# Mutating a nanobody against a bacterial CDGSH iron-sulfur domain-containing protein

The target, a CDGSH iron-sulfur domain-containing protein: MPTTRITVQNNGSLRVEGDFEIADAEGRVFGLAGRTRVTLCRCGQSKDKPFCDSAHKTCGFDSVVIARDLPPPAPKPAPPVASPPVAPPTA

The starting nanobody (numbered sequentially, not by an antibody scheme): DVQLVESGGGVVQPGGSLRLSCVASGYTDSDYNMGWYRQAPGKEREKVAHIGAYGSIDYADSAKGRFTISRDESKNTVYLQMNSLRPEDTAAYYCRADDDDYEKSYWGQGTLVTVSS

This is the structural model for those sequences.
Amino acid sequence: MPTTRITVQNNGSLRVEGDFEIADAEGRVFGLAGRTRVTLCRCGQSKDKPFCDSAHKTCGFDSVVIARDLPPPAPKPAPPVASPPVAPPTA
Amino acid sequence: DVQLVESGGGVVQPGGSLRLSCVASGYTDSDYNMGWYRQAPGKEREKVAHIGAYGSIDYADSAKGRFTISRDESKNTVYLQMNSLRPEDTAAYYCRADDDDYEKSYWGQGTLVTVSS
């Protein structure tokens, strides 16, 4: 069983359940007041982002999602290898 | 199965005040987004005030500065304090609850507010 599940609700929010943190862009963590479940905005119209405030029910949000496999991630370039200094050629 | 029961409506003179209550009953482990709506005769129902499950508050322009939405979690009750009432505030007022965890919505039966001399 996953520690955290995110369920994409048709025409609605992301329901997040389990053991998780939500942090802002500076890494500060939201206080959840003991919640193990929250809903996050998908429609973009919430006045309490990132949290859902039911705006999707009045804005005509239309999104039905069926799970699929994502493609593999892009290969990462190898990190640069630190080289020891090369002795200059003996001329 | 959540039920919403509004109360506190009545007849009041212009400039007066009323406090509406909406008591929610029924089992749930969900947080609810709550709102007050009103419908005057011959008009469409319109949002008046909204209080989100996580603390946001929003008012229609017609309510700003005069109405205050609040909730008492210990009583499962949402309030609308209406001050400086005007004849155009005359309407049936309805409570609405939205459960975004399970995509359910609930309406109360309404309470009538009449503002007249």

All structures and binding effects here are predicted by computation; none has been measured.

## D100S and D101W

In the binder's CDR3, D100 hydrogen-bonds to target S54 and forms a salt bridge with K57, while D101 pairs with target R37. The candidate carrying D100S and D101W is predicted to be a stronger binder and becomes the parent sequence.

S100 hydrogen-bonds to target T39, and W101 lies across R15, V16, E17, R37, V38 and T39. Covering these strands with a broad ring may outweigh the lost charge pairs, though either mutation could contribute.

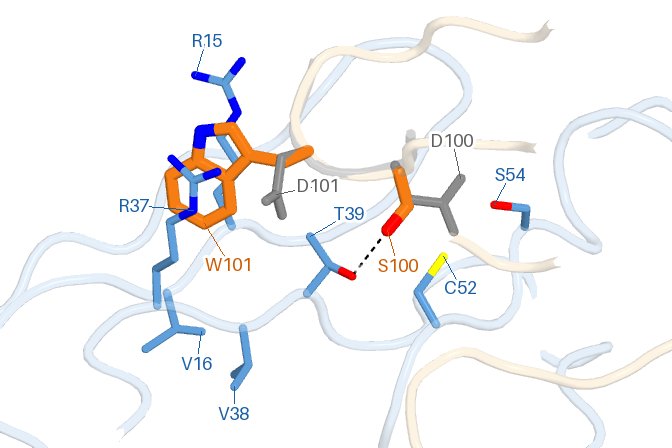
D100S and D101W near target R15, R37, T39 and S54, with old side chains gray, new ones orange and target residues blue. Dashes in these pictures mark polar contacts in a single prediction; the text counts only contacts that most of the models share.

## N33F and W101D

Binder N33, in CDR1, touches target D53 and hydrogen-bonds to S54; W101 covers the strands. Modeling suggests that with N33F and W101D the binder loses a great deal of affinity.

F33 rests against target C52, D53 and S54 but cannot make the side-chain hydrogen bond. D101 recovers the R37 salt bridge while uncovering most of the strand surface. Both losses plausibly matter.

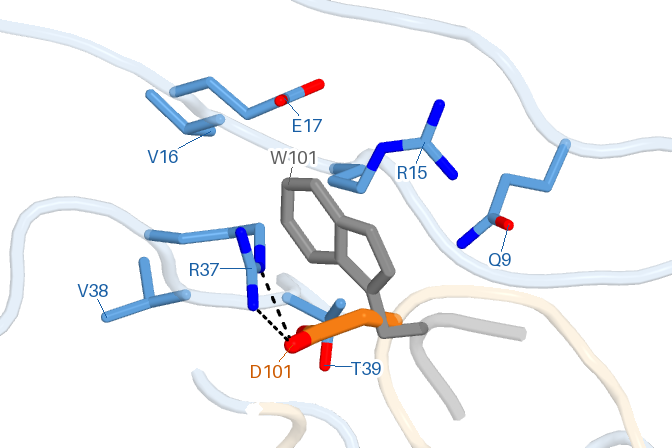
W101D beside target R15, V16, E17, R37, V38 and T39.

## S56V and D58Y

In CDR2, binder S56 touches target D48, and D58 lies against target K47. The sequence containing S56V and D58Y is expected to bind more tightly, so it becomes the parent sequence.

V56 keeps the D48 contact. Y58 lies against K47 and hydrogen-bonds to target D53, while binder Y54 gains hydrogen bonds to T39. A ring can cover the hydrocarbon stem of a lysine, which may explain part of the gain.

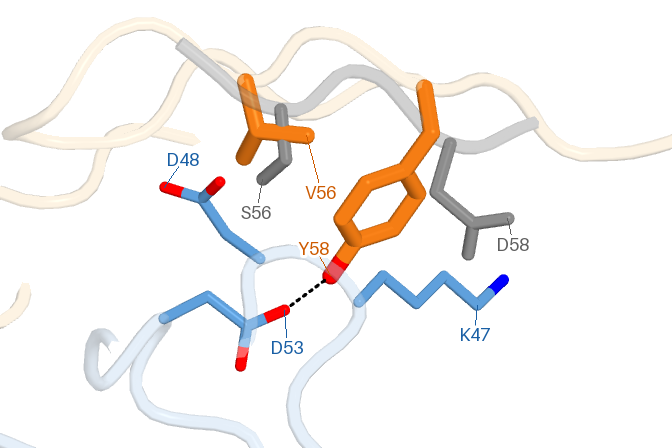
S56V and D58Y with target K47, D48 and D53.

## R96K and E103T

Binder R96 only grazes target K57, whereas E103 forms a salt bridge with it and hydrogen-bonds to Q9 and H56. With R96K and E103T, the candidate is predicted to be a weaker binder than the parent sequence.

K96 makes no lasting contact, and T103 holds K57 only through a backbone hydrogen bond. Losing the acid and its partners is the likelier cause.

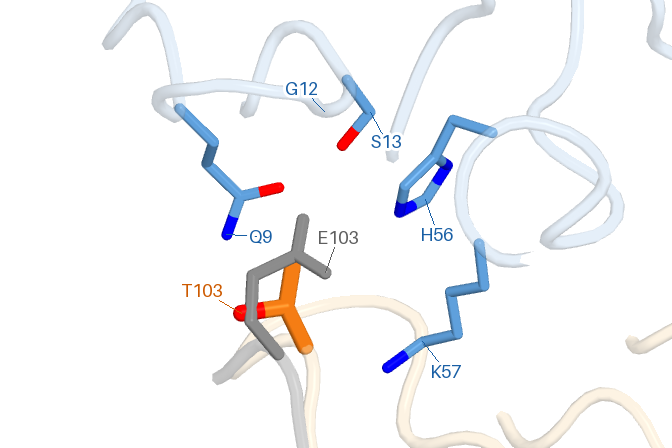
E103T near target Q9, H56 and K57.

## N33S and S100D

Binder N33 touches target D53 and S54, and S100 hydrogen-bonds to T39. In the model, N33S and S100D together lower affinity.

S33 keeps only its hydrogen bond to target S54. D100 regains its links to S54 and K57, but binder E103 loses its own K57 salt bridge. The acids may compete for one lysine, so a new contact need not be a net gain.

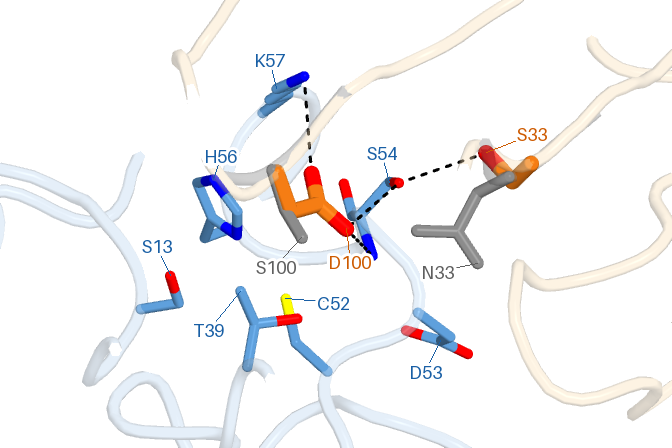
S100D and N33S around target T39, D53, S54 and K57.

## S100D and W101D

Binder S100 and W101 sit on target T39 and the surrounding strands. Restoring the starting residues with S100D and W101D gives a sequence predicted to bind more loosely.

Salt bridges to target K57 and R37 return, but the tryptophan's broad contact disappears. This mirrors the first candidate and suggests that coverage is worth more here than charge pairing.

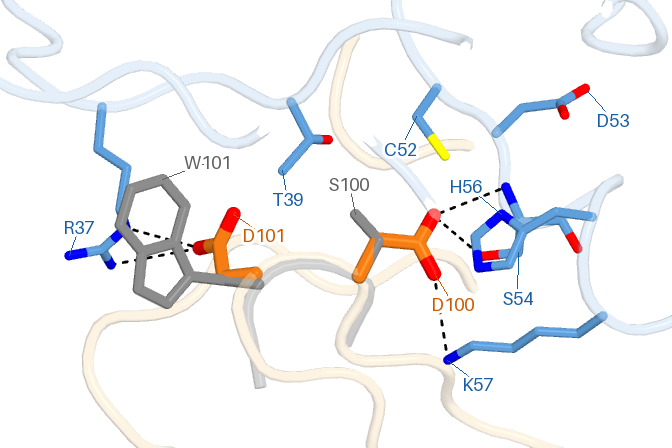
S100D and W101D near target R37, T39, S54 and K57.

## R96Y and S105Y

Binder R96 and S105, both in CDR3, only brush target K57. The candidate with R96Y and S105Y is computed to be a weaker binder.

Neither tyrosine finds a substantial partner, and a few contacts shift elsewhere. These changes do not clearly explain the decline.

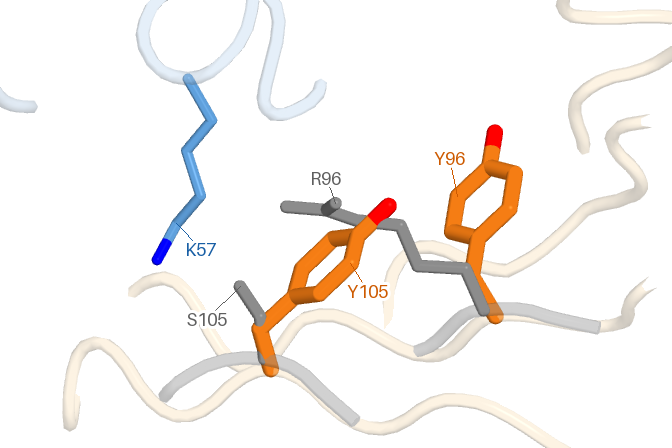
S105Y and R96Y with target K57.

## V56T and D98N

Binder V56 rests on target D48, and D98 in CDR3 lies against target S54 and K57. Modeling suggests that V56T and D98N cost the binder affinity.

T56 adds a hydrogen bond to D48, and N98 keeps the same neighbors. Removing a negative charge near K57 could be responsible, although the contacts alone do not settle it.

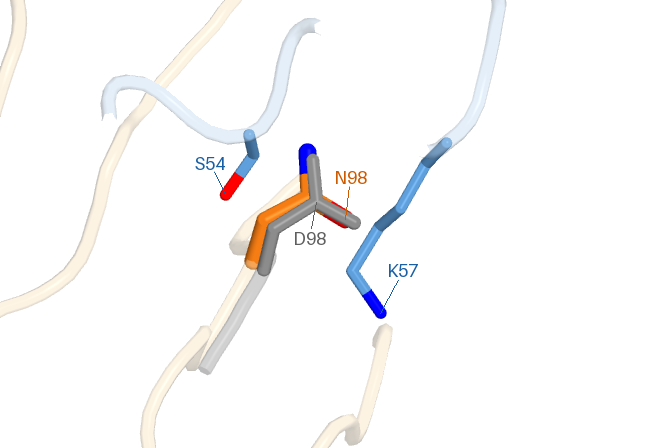
D98N beside target S54 and K57.

## D31E and Y58H

Binder D31, in CDR1, forms a salt bridge with target R35, while Y58 touches target K47 and D53. The sequence containing D31E and Y58H is predicted to bind about as tightly as the parent sequence, which is retained.

E31 preserves the salt bridge, and H58 stays against K47 without bonding to D53. That hydrogen bond therefore looks dispensable.

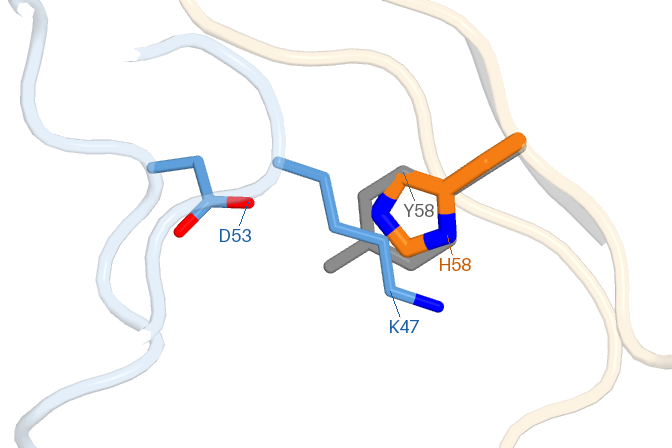
Y58H with target K47 and D53.

## D98Y and Y102D

Binder D98 contacts target S54 and K57, and its CDR3 neighbor Y102 hardly reaches R37. With D98Y and Y102D, the candidate is expected to be a much weaker binder.

Y98 hydrogen-bonds to target H56 and D102 pairs with R15, but binder N33 loses its hold on S54. A bulky, uncharged residue at 98 may disturb that region, though Y102D could share the responsibility.

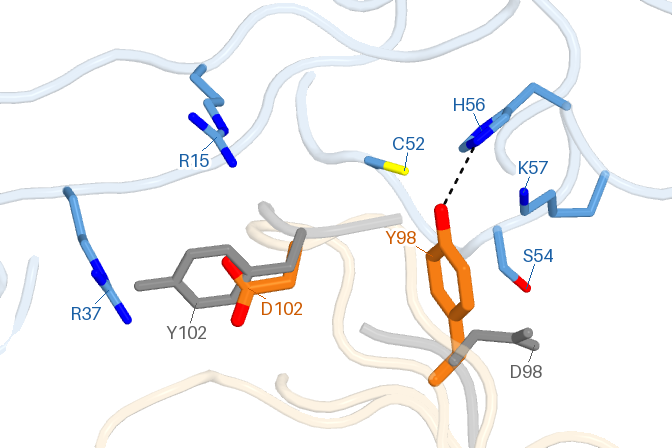
D98Y and Y102D among target R15, R37, S54, H56 and K57.

## A53V and S100L

Binder A53, in CDR2, skims target R35. S100 hydrogen-bonds to target T39 and, through its backbone, to Q9 and S13. The modeled binder loses much of its affinity upon A53V and S100L.

V53 remains peripheral. L100 moves against target C52 and D53, giving up the serine's hydrogen bonds, and binder N33 loses S54. Leucine is probably too bulky and nonpolar for this spot.

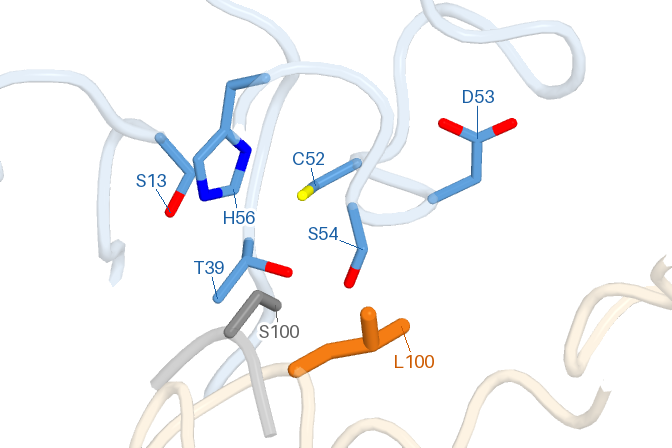
S100L near target S13, T39, C52 and D53.

## N33H and Y54H

Binder N33 contacts target D53 and S54. Binder Y54 lies against target R35, V38 and F51 and hydrogen-bonds to T39. The sequence containing N33H and Y54H has roughly unchanged predicted affinity and is not carried forward.

H33 keeps its neighbors and bonds to the target's C52 backbone. H54 retains only F51 among its old partners but gains a hydrogen bond to D48. Gains and losses may cancel.

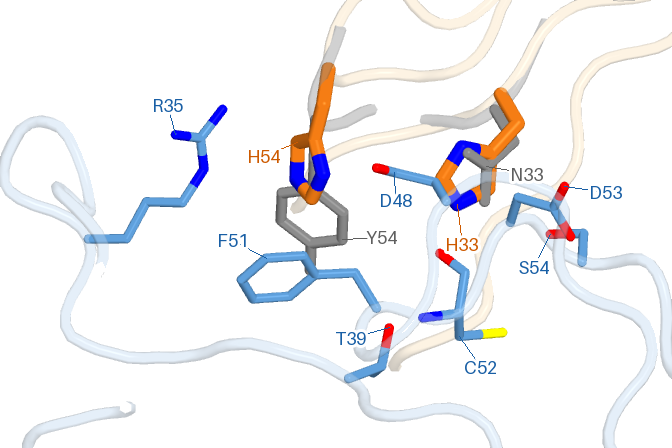
Y54H and N33H around target T39, D48, F51, C52 and S54.

## Y58N and E103L

Binder Y58 contacts target K47 and D53, while E103 engages Q9, H56 and K57. The candidate with Y58N and E103L is predicted to be a far weaker binder.

N58 touches K47 without a ring to cover it. L103 still meets Q9 and H56 but loses the hydrogen bonds and salt bridge, suggesting that proximity cannot replace polar chemistry here.

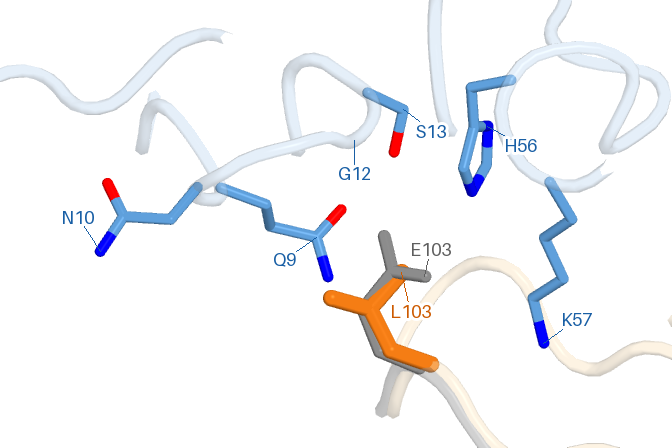
E103L beside target Q9, H56 and K57.

## A53S and Y58N

Binder A53 sits at the edge of target R35, and Y58 lies along K47. Modeling indicates reduced affinity with A53S and Y58N.

S53 stays marginal, and N58 scarcely reaches K47. Since histidine was tolerated at 58 and both asparagine candidates decline, a ring seems useful, although no candidate changes this position alone.

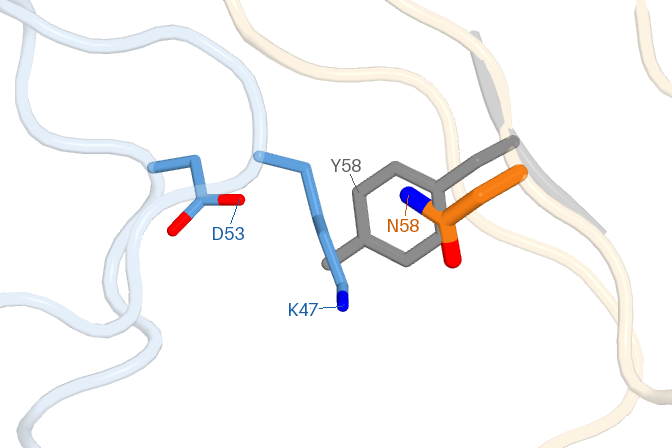
Y58N with target K47 and D53.

## N33H and E103D

Binder N33 hydrogen-bonds to target S54, and E103 bonds to Q9, H56 and K57. The sequence containing N33H and E103D is predicted to bind more tightly and becomes the parent sequence.

H33 rests against target D53 and S54. D103 keeps the H56 hydrogen bond and K57 salt bridge and adds a backbone bond to K57, while binder D98 gains a hydrogen bond to S54. The shorter acid may seat CDR3 better, but its effect cannot be separated from that of H33.

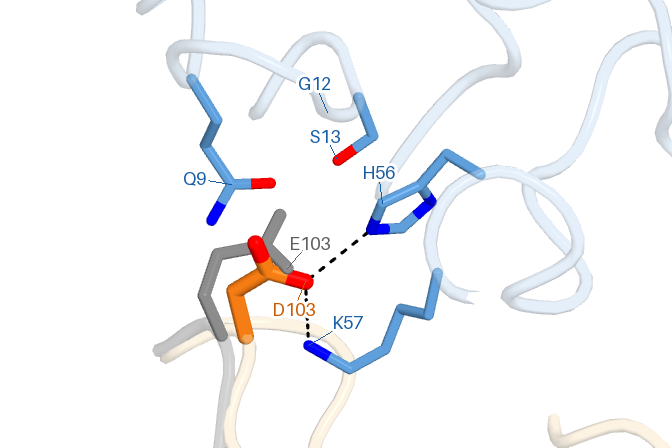
E103D near target Q9, H56 and K57.

## D29Y and D103L

Binder D29, in CDR1, forms a salt bridge with target R37, and D103 holds H56 and K57. With D29Y and D103L, the candidate is computed to be a weaker binder.

Y29 barely reaches R37, and L103 touches only Q9. Both salt bridges disappear, and either loss could account for the result.

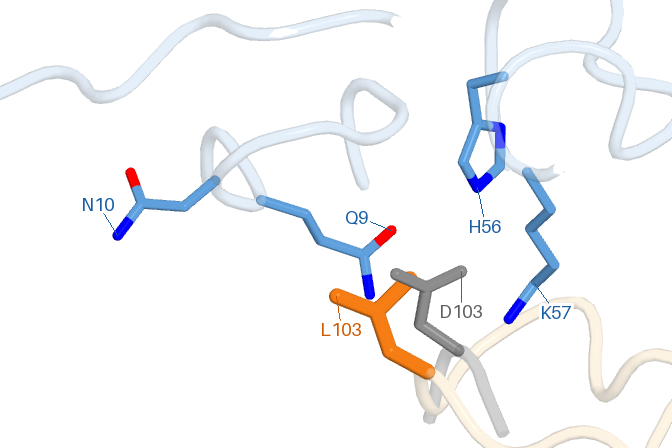
D103L with target Q9, H56 and K57.

## The best design

The best design carries N33H, S56V, D58Y, D100S, D101W and E103D. It is predicted to bind far better than the starting nanobody, and its interface is modeled with confidence.

Its sequence: DVQLVESGGGVVQPGGSLRLSCVASGYTDSDYHMGWYRQAPGKEREKVAHIGAYGVIYYADSAKGRFTISRDESKNTVYLQMNSLRPEDTAAYYCRADDSWYDKSYWGQGTLVTVSS

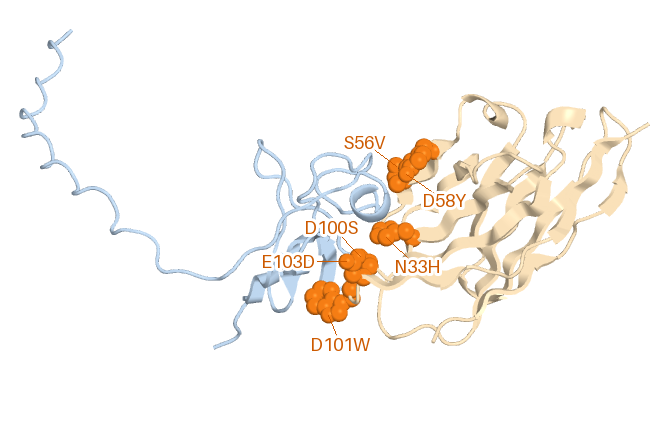
The final complex, with the target pale blue, the binder pale orange and side chains that differ from the start as orange spheres.

## What this target wants from a binder

Because mutations came in pairs, preferences at single positions remain inferences. In CDR3, the predictions favor tryptophan at 101 across the target's strands and a small serine at 100 beside T39. They also favor acids at 98 and 103 near target K57, with aspartate at 103 in the best design.

In CDR2, they favor a ring at binder 58 against target K47, valine at 56 against D48, and tyrosine or histidine at 54 against F51. In CDR1, the best design keeps acids at 29 and 31 facing target R37 and R35, with a polar ring at 33 beside D53 and S54.

The predictions argue against trading the tryptophan for a salt bridge, placing leucine or aspartate at 100, removing the acids near K57, or using asparagine at 58. Added bulk at peripheral positions such as 53, 96 and 105 brings no predicted benefit in the combinations tried.